A binder for this site on a Chloroflexota thioredoxin faces mixed chemistry. The target's loops expose backbone groups that need hydrogen-bond partners once water is displaced, and beside them lie nonpolar tryptophan, proline, leucine and isoleucine side chains. All structures and outcomes here are computed predictions, untested by experiment.

Target sequence: MFDRLLQWTGLKAKKTPRPVTSQPATVKARPIHVTDDDFASVILGSEQLTVVDFWADWCGPCHQMSPHIGFLAEEYAGRVVVAKLDVDENPTTPARYHILGIPTVIFFQNGEAVDRHTGVLTIDGLSERVEKLLRIA

Starting minibinder, 64 residues: NRKYKFRIVEVIIKGPIRFSVQAKDEDDDDDDDGDAGWFTLAMFFSKDPEEALEAAEQWIKENQ

In silico complex, binder last:
């Protein structure tokens, strides 16, 4: 579900119908959904920093964190891949990373887990971790 | 340190037993009227309920 406040704050008063160099995208970047089948290629094979939110439908705090994961995807579009993985539909990857608590966010760089947090984070907590990892690069 | 109490609540939502780790602001003193003021920070799960409970207890230890 789109956050109407973020759409409103990002709305320009007027857009040019035929820009000379590029047209701004009207679709906001959002988290991609990954599965056990494509995790290695999409996340571990990425040349960008990736952030994966492990969640489930029955997890109330996961739903509390979901808008913040959305904000992260918008904020770092083109620089960071932000993804979500449903642990009920995709049991192999959570087992591989020994995930026993959710929400859990794992940060991947060059095919390796480089940071991890279990429990609710806001956009500020997420951004702080992303900025630290981008600075190393 | 943080001013939160923690507790673990056993939760059954279709299928295996799960454990909710909840926190309450220590300054939110409403005479302990049961569930008032508690909020869930994380939920723990495993095919082995003992493993999930141990993970929840370890999480609390690491976050106090």
């Amino acid at each position: 579900m789109f956050d109407r406040l973020l759409q409103w704050t990002g709305l320009k008063a007027k857009k040019t119908p035929r820009p000379v160099t590029s047209q701004p995208a009207t679709v906001k970047a959002r988290p991609i959904h990954v599965t056990d089948d494509d995790f290695a290629s999409v996340i571990l094979g990425s040349e960008q920093l990736t952030v994966v939110d492990f969640w489930a439908d029955w997890c109330g705090p996961c739903h509390q964190m979901s808008p913040h994961i959305g904000f992260l995807a918008e904020e770092y579009a083109g620089r960071v891949v932000v993804a979500k993985l449903d642990v009920d539909e995709n049991p192999t990857t959570p087992a591989r990373y020994h995930i026993l608590g959710i929400p859990t966010v794992i940060f991947f760089q060059n095919g390796e887990a480089v940071d991890r947090h279990t429990g609710v984070l806001t956009i500020d907590g997420l951004s702080e971790r992303v900025e630290k990892l981008l600075r190393i690069a | 340190n943080r001013k939160y109490k923690f507790r673990i609540v056993e939760v059954i939502i279709k299928g295996p037993i799960r454990f909710s780790v909840q926190a309450k602001d220590e300054d939110d003193d409403d005479d302990d009227d049961g569930d008032a003021g508690w909020f869930t920070l994380a939920m723990f799960f495993s095919k082995d309920p003992e493993e999930a409970l141990e993970a929840a207890e370890q999480w609390i230890k690491e976050n106090q």

At the start, the binder's third strand and the following loop run along the site. Backbone hydrogen bonds join binder Leu41, Met43 and Phe45 to target Val120, Ile102 and Leu100, respectively. The binder's helix meets target Leu100 and Thr118.

Round 1 tries E10R+F45Y. Binder Glu10, on the first strand, has no lasting target contact, while Phe45 rests against target Trp58, Val87, Leu100 and Ile102. Per the predictions, the pair appears to boost binding, and it becomes the running best. Arg10 stays off the target, and Tyr45 keeps the same partners and backbone bond. Tyrosine preserves the ring that suits this nonpolar patch, but the contacts do not explain the gain or assign it to either change.

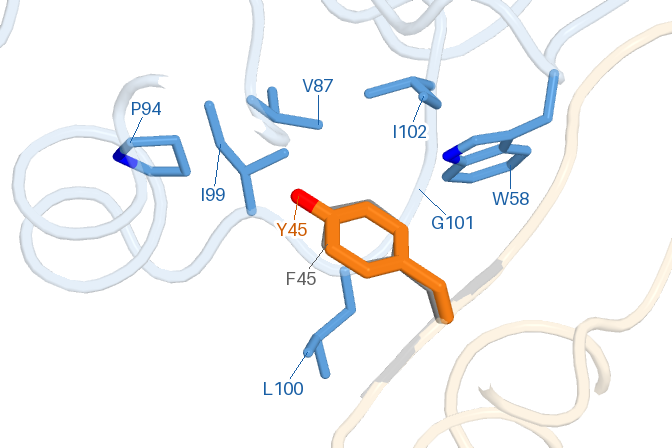
F45Y near target Trp58, Val87, Leu100 and Ile102, with the old side chain gray, the new one orange and target residues blue. These views use one predicted model apiece and draw its polar contacts as dashes; a bond that most other predictions lack is treated as absent in the text.

Round 2 tries R18E+A42V. Binder Arg18, on the second strand, leans on target Trp58, and Ala42, on the third, grazes target Pro61, Ile102, Pro103, Thr118 and Gly119. With these changes, predicted binding weakens sharply. Glu18 still meets Trp58, Val42 presses on target Gly101 and Gly119, and binder Leu41 loses its bond to Val120. The branched valine may lift the strand, though the charge reversal could also matter.

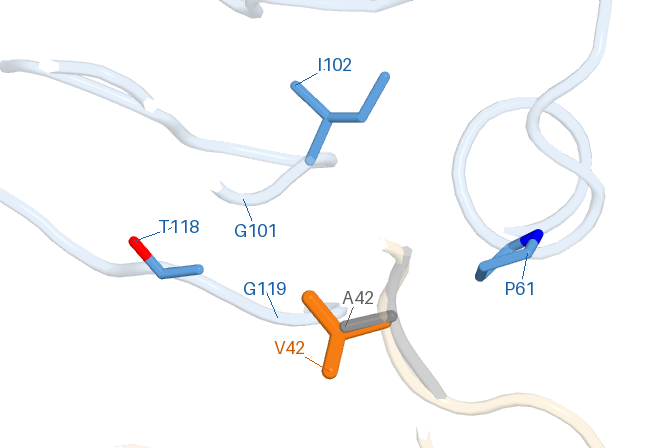
A42V among target Pro61, Gly101, Ile102 and Gly119, with the old binder laid onto the new pose.

Round 3 tests T40V+W59N. Binder Thr40, on the third strand, touches target Pro61, while Trp59, in the helix, lies against target Thr118 and hydrogen-bonds to its backbone. The likely effect is that modelled binding gets weaker. Val40 keeps the proline contact, and Asn59 keeps the hydrogen bond without the packing. Loss of the broad indole surface is a plausible cause, although neither change is isolated.

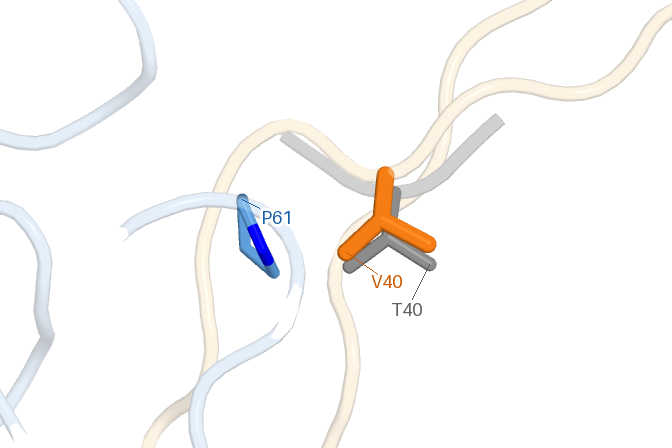
T40V beside target Pro61.

Round 4 combines T40V+A42G, replacing the binder threonine on target Pro61 and the alanine that lightly contacts the site. Per the computation, the pair appears to compromise binding severely. Val40 still meets Pro61, but Gly42 no longer reaches target Thr118 or Gly119. Since T40V also features in the milder loss of round 3, suspicion falls on glycine, which removes a methyl group and tends to loosen a strand.

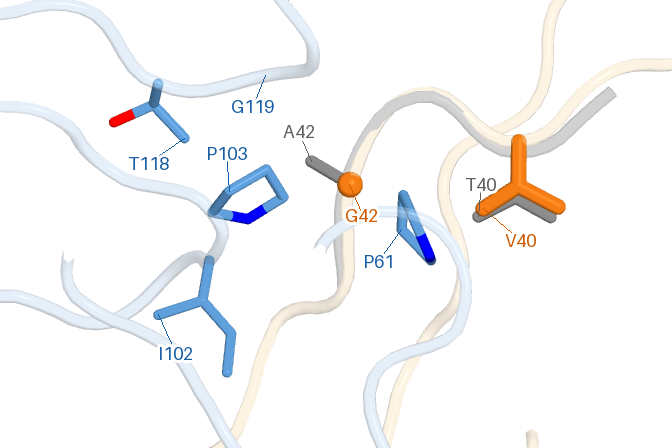
T40V+A42G with target Pro61, Ile102, Pro103, Thr118 and Gly119.

Round 5 brings A42R+F44L to the third strand. Binder Ala42 skims the target, and Phe44 covers target Leu100 and Gly101, also reaching Thr118 in the starting design. With this pair, predicted binding weakens greatly. The binder cannot be placed reliably, so there are no new contacts to read. Arginine may be too large for the alanine's space, and leucine gives up a flat ring.

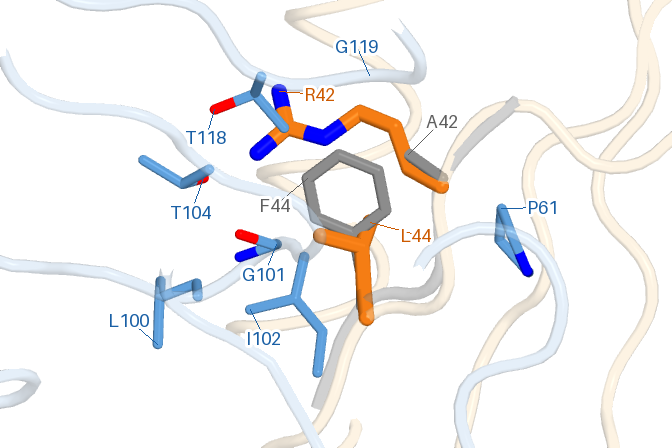
A42R+F44L laid onto the earlier design's pose, near target Pro61, Leu100, Gly101 and Thr118.

Round 6 tries R2P+D30T, at two binder loop positions with no persistent target contact. The likely effect is that predicted binding gets stronger, and both changes join the running best. Neither Pro2 nor Thr30 settles against the target, so contacts offer no explanation. An effect on the binder's own flexibility or charge distribution is possible.

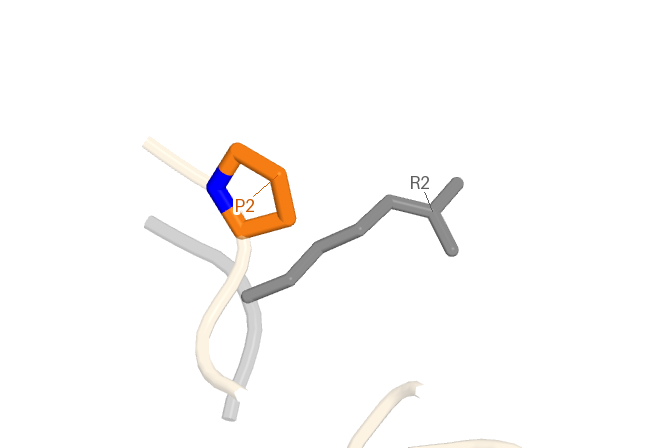
R2P, with no target residue close enough to be drawn.

Round 7 tests A55I+W59Q in the binder's helix, where Ala55 sits on target Leu100 and Trp59 both covers and bonds to target Thr118. Per the predictions, the pair appears to compromise binding heavily. No dependable pose emerges. Isoleucine could crowd Leu100 while glutamine removes the indole surface, but their effects cannot be separated.

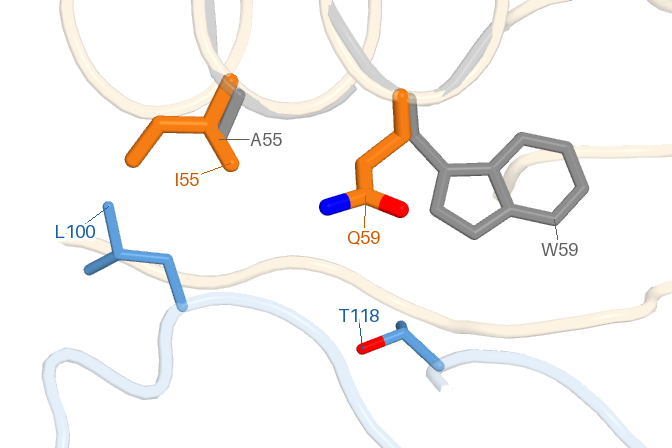
A55I+W59Q laid onto the earlier design's pose, beside target Leu100 and Thr118.

Round 8 tries T40V+A42M. Binder Thr40 rests on target Pro61, and Ala42 brushes that proline and its surroundings. With these changes, computed binding weakens steeply. Val40 retains Pro61 and Met42 presses on target Thr118 and Gly119, but binder Leu41 loses its bond to Val120 and binder Trp59 loses both interactions with Thr118. The longer side chain seems to make its contacts by displacing those of its neighbors.

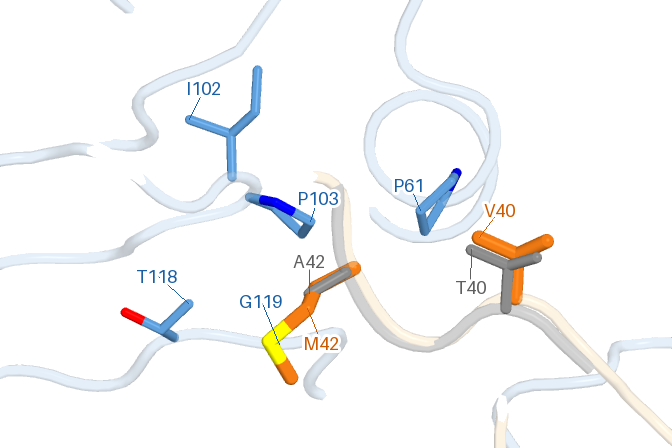
T40V+A42M near target Pro61, Thr118 and Gly119, with the old binder laid onto the new pose.

Round 9 pairs L41I+E51D. Binder Leu41 bonds through its backbone to target Val120, and Glu51, in the helix, lies against target Leu100. The likely effect is that modelled binding gets neither stronger nor weaker, so the running best stands. Ile41 keeps the bond and adds contact with target Gly119, while the shorter Asp51 only just reaches Leu100. Both changes may be tolerated, or a small gain may offset a small loss.

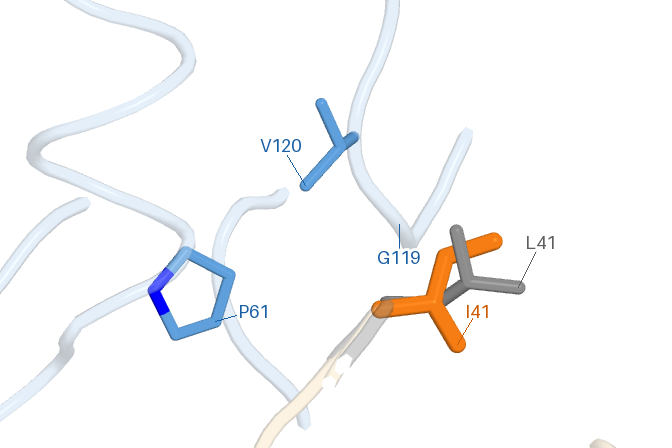
L41I with target Pro61, Gly119 and Val120.

Round 10 tests E51I alone, replacing the binder glutamate that meets target Leu100. Per the computation, it appears to be neutral and is not carried forward. Ile51 contacts the same leucine. The carbon portion of glutamate probably already supplies what this contact needs.

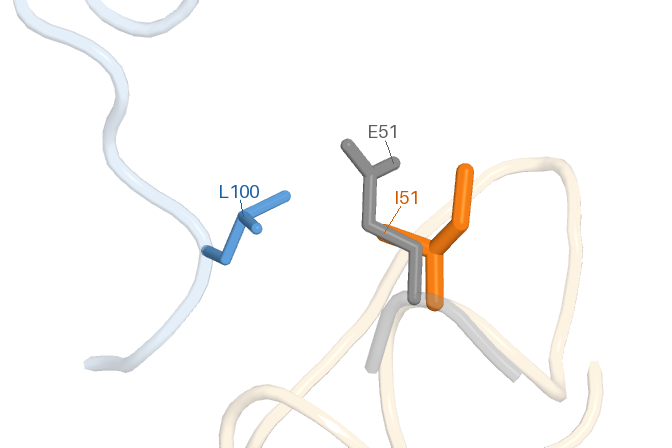
E51I beside target Leu100.

Round 11 tries A42M+M43Y. Next to the lightly touching binder Ala42, Met43 nestles against target Trp58, Cys59 and Pro61 and bonds to the Ile102 backbone. With this pair, predicted binding weakens drastically. Tyr43 keeps those interactions, Met42 meets target Thr118, and binder Pro16 gains contact with Trp58. However, binder Leu41 loses its Val120 bond and binder Trp59 no longer packs against Thr118. The resemblance to round 8 suggests bulk at position 42, without clearing the tyrosine.

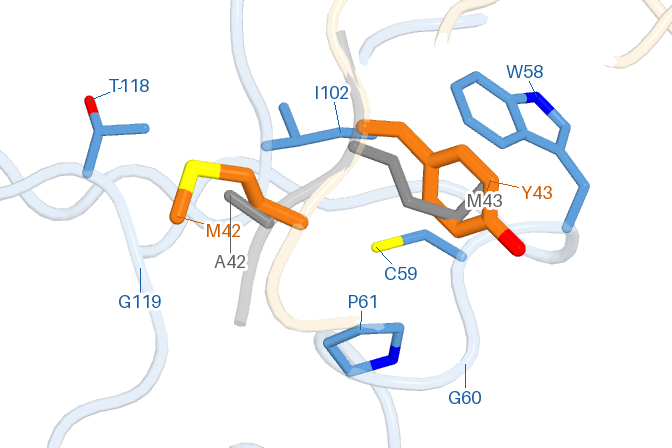
A42M+M43Y among target Trp58, Cys59, Pro61, Ile102 and Thr118.

Round 12 tests F44E. In the running best, binder Phe44 lies over target Leu100 and Gly101. The likely effect is that predicted binding gets much weaker. Glu44 makes only glancing contact with either residue. Glycine leaves a flat stretch of backbone that a ring can cover, whereas a carboxylate probably covers little and is costly to take out of water.

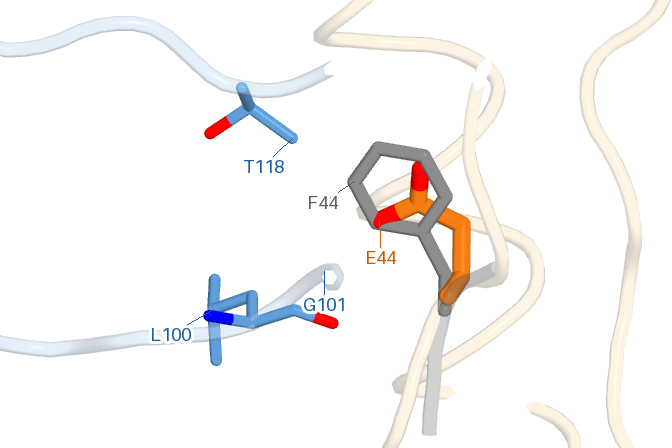
F44E near target Leu100, Gly101 and Thr118.

Round 13 tries F44V, replacing the same binder ring over target Leu100 and Gly101. Per the predictions, it appears to compromise binding severely. The variant has no reliable placement on the target. Nonpolar character alone seems insufficient here, and the reach and flatness of phenylalanine probably matter.

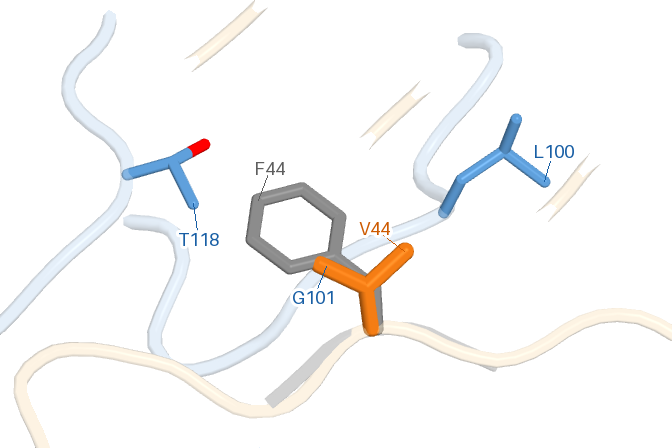
F44V with target Leu100, Gly101 and Thr118.

Round 14 combines M43S+F44H. Binder Met43 contacts target Trp58, Cys59 and Pro61, and Phe44 covers target Leu100 and Gly101. With these changes, modelled binding weakens. Ser43 keeps the backbone bond to Ile102 but loses the packing, while His44 retains both partners. Binder Pro16 now touches target Trp58, and binder Arg18 bonds to that residue's backbone. The loss is milder than with Glu44 or Val44, consistent with a ring partly standing in for phenylalanine, though either change could cause it.

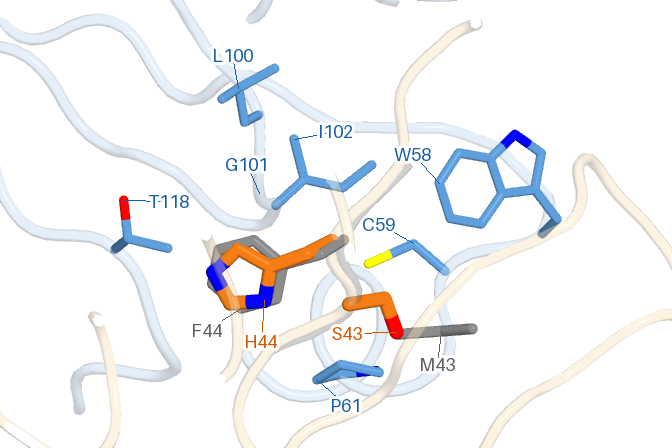
M43S+F44H near target Trp58, Cys59, Pro61, Leu100 and Gly101.

Round 15 tries A42P+Y45L. Binder Ala42 grazes the site, while Tyr45 spans target Trp58, Val87, Leu100 and Ile102. The likely effect is that computed binding gets far weaker. Pro42 presses on target Thr118 and Gly119, and the bond from binder Leu41 to Val120 disappears. Leu45 keeps its backbone bond to Leu100 but packs only against Trp58. Proline probably distorts the strand, and leucine seems too small to span the patch.

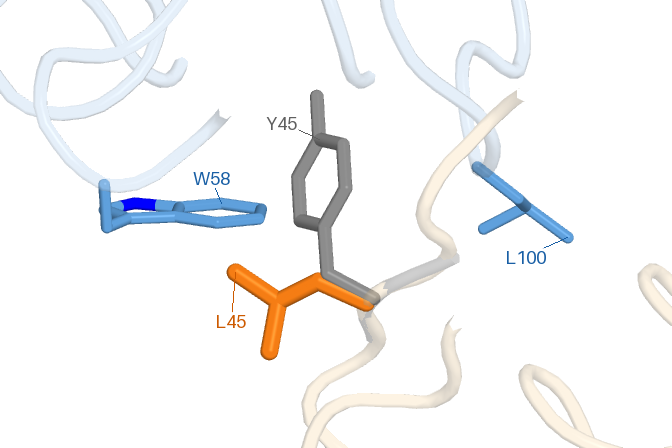
Y45L beside target Trp58 and Leu100, with the old binder laid onto the new pose.

Round 16 tests R18Y+W59F. Binder Arg18 leans on target Trp58, and binder Trp59 supplies packing and a hydrogen bond at target Thr118. Per the computation, the pair appears to compromise binding greatly. Both new rings keep the packing, but Phe59 has no side-chain donor for the bond, and binder Tyr45 loses its packing against target Leu100 and Ile102. Together with round 3, this suggests that position 59 benefits from having both a ring and a donor, though Tyr18 may share the blame.

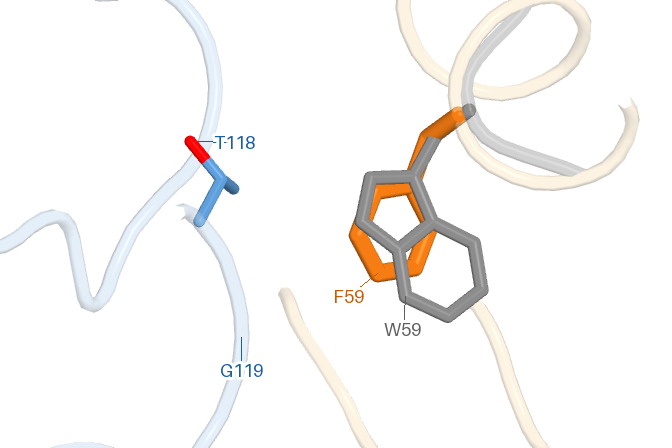
W59F near target Thr118 and Gly119, with the old binder laid onto the new pose.

Round 17 tries P16K on the binder's second strand, where Pro16 has no lasting target contact in the running best. With P16K, predicted binding improves, and the change is kept. Lys16 makes no steady contact either, but the pose shifts and binder Ile13 comes to rest on target Trp58. Replacing proline restores a backbone NH and may let the sheet settle differently, so the benefit looks indirect.

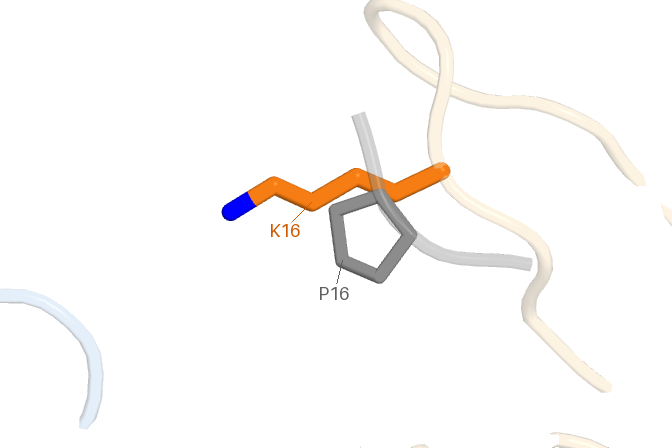
P16K, with the old binder laid onto the new pose and no target residue near enough to be drawn.

Round 18 tests G37D+S46F in the binder's loops. Gly37 has no regular target partner, and Ser46 brushes target Leu100. The likely effect is that modelled binding gets much weaker. Asp37 stays off the target, while Phe46 settles against Leu100 and binder Glu51 loses its contact there. The new ring may crowd an already covered leucine, or the loop may need the flexibility of glycine.

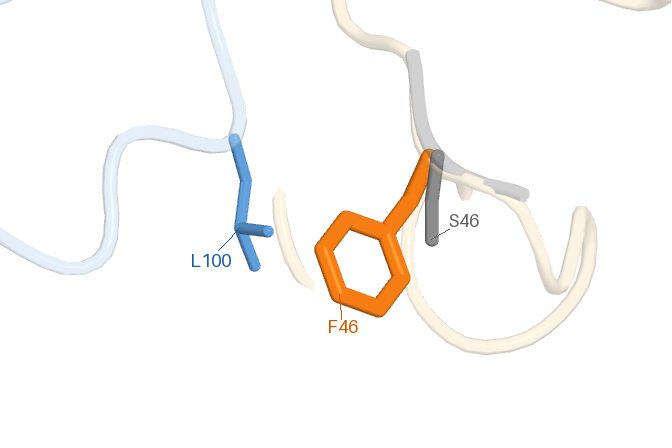
S46F beside target Leu100.

The overall best is the design from round 17, carrying R2P+E10R+P16K+D30T+F45Y. It is predicted to bind far better than the start, and its interface is modelled with confidence.

Final sequence: NPKYKFRIVRVIIKGKIRFSVQAKDEDDDTDDDGDAGWFTLAMFYSKDPEEALEAAEQWIKENQ

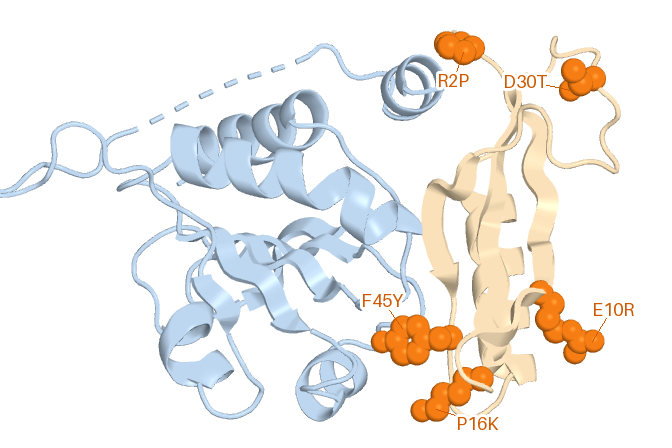
The whole final complex, with the target pale blue, the binder pale orange and side chains that differ from the start as orange spheres.

The predictions favor a binder that lays a strand closely along this site, with backbone bonds from positions 41, 43 and 45 to target Val120, Ile102 and Leu100. They favor alanine at binder position 42. Every variant with glycine, proline or a larger residue there fares far worse, often losing the Val120 bond, although each carries a second change. The clearest single-position evidence is for a flat ring at 44, where phenylalanine covers target Leu100 and Gly101 and both glutamate and valine do poorly.

With less certainty, they favor methionine at binder position 43 against target Trp58, Cys59 and Pro61, an aromatic residue at 45 across the nonpolar patch, and tryptophan at 59 to cover and bond to target Thr118. In the final model, binder Ile13 and Arg18 also meet target Trp58, Thr40 meets target Pro61, and binder Phe39, Leu41 and Trp59 meet target Trp8. Position 51 tolerates some variety, as 41 does isoleucine, whereas added bulk at 46 or 55 near target Leu100 accompanies large predicted losses. The predictions favor preserving this close fit and its aromatic rings while varying positions outside the interface, where most of the retained changes lie.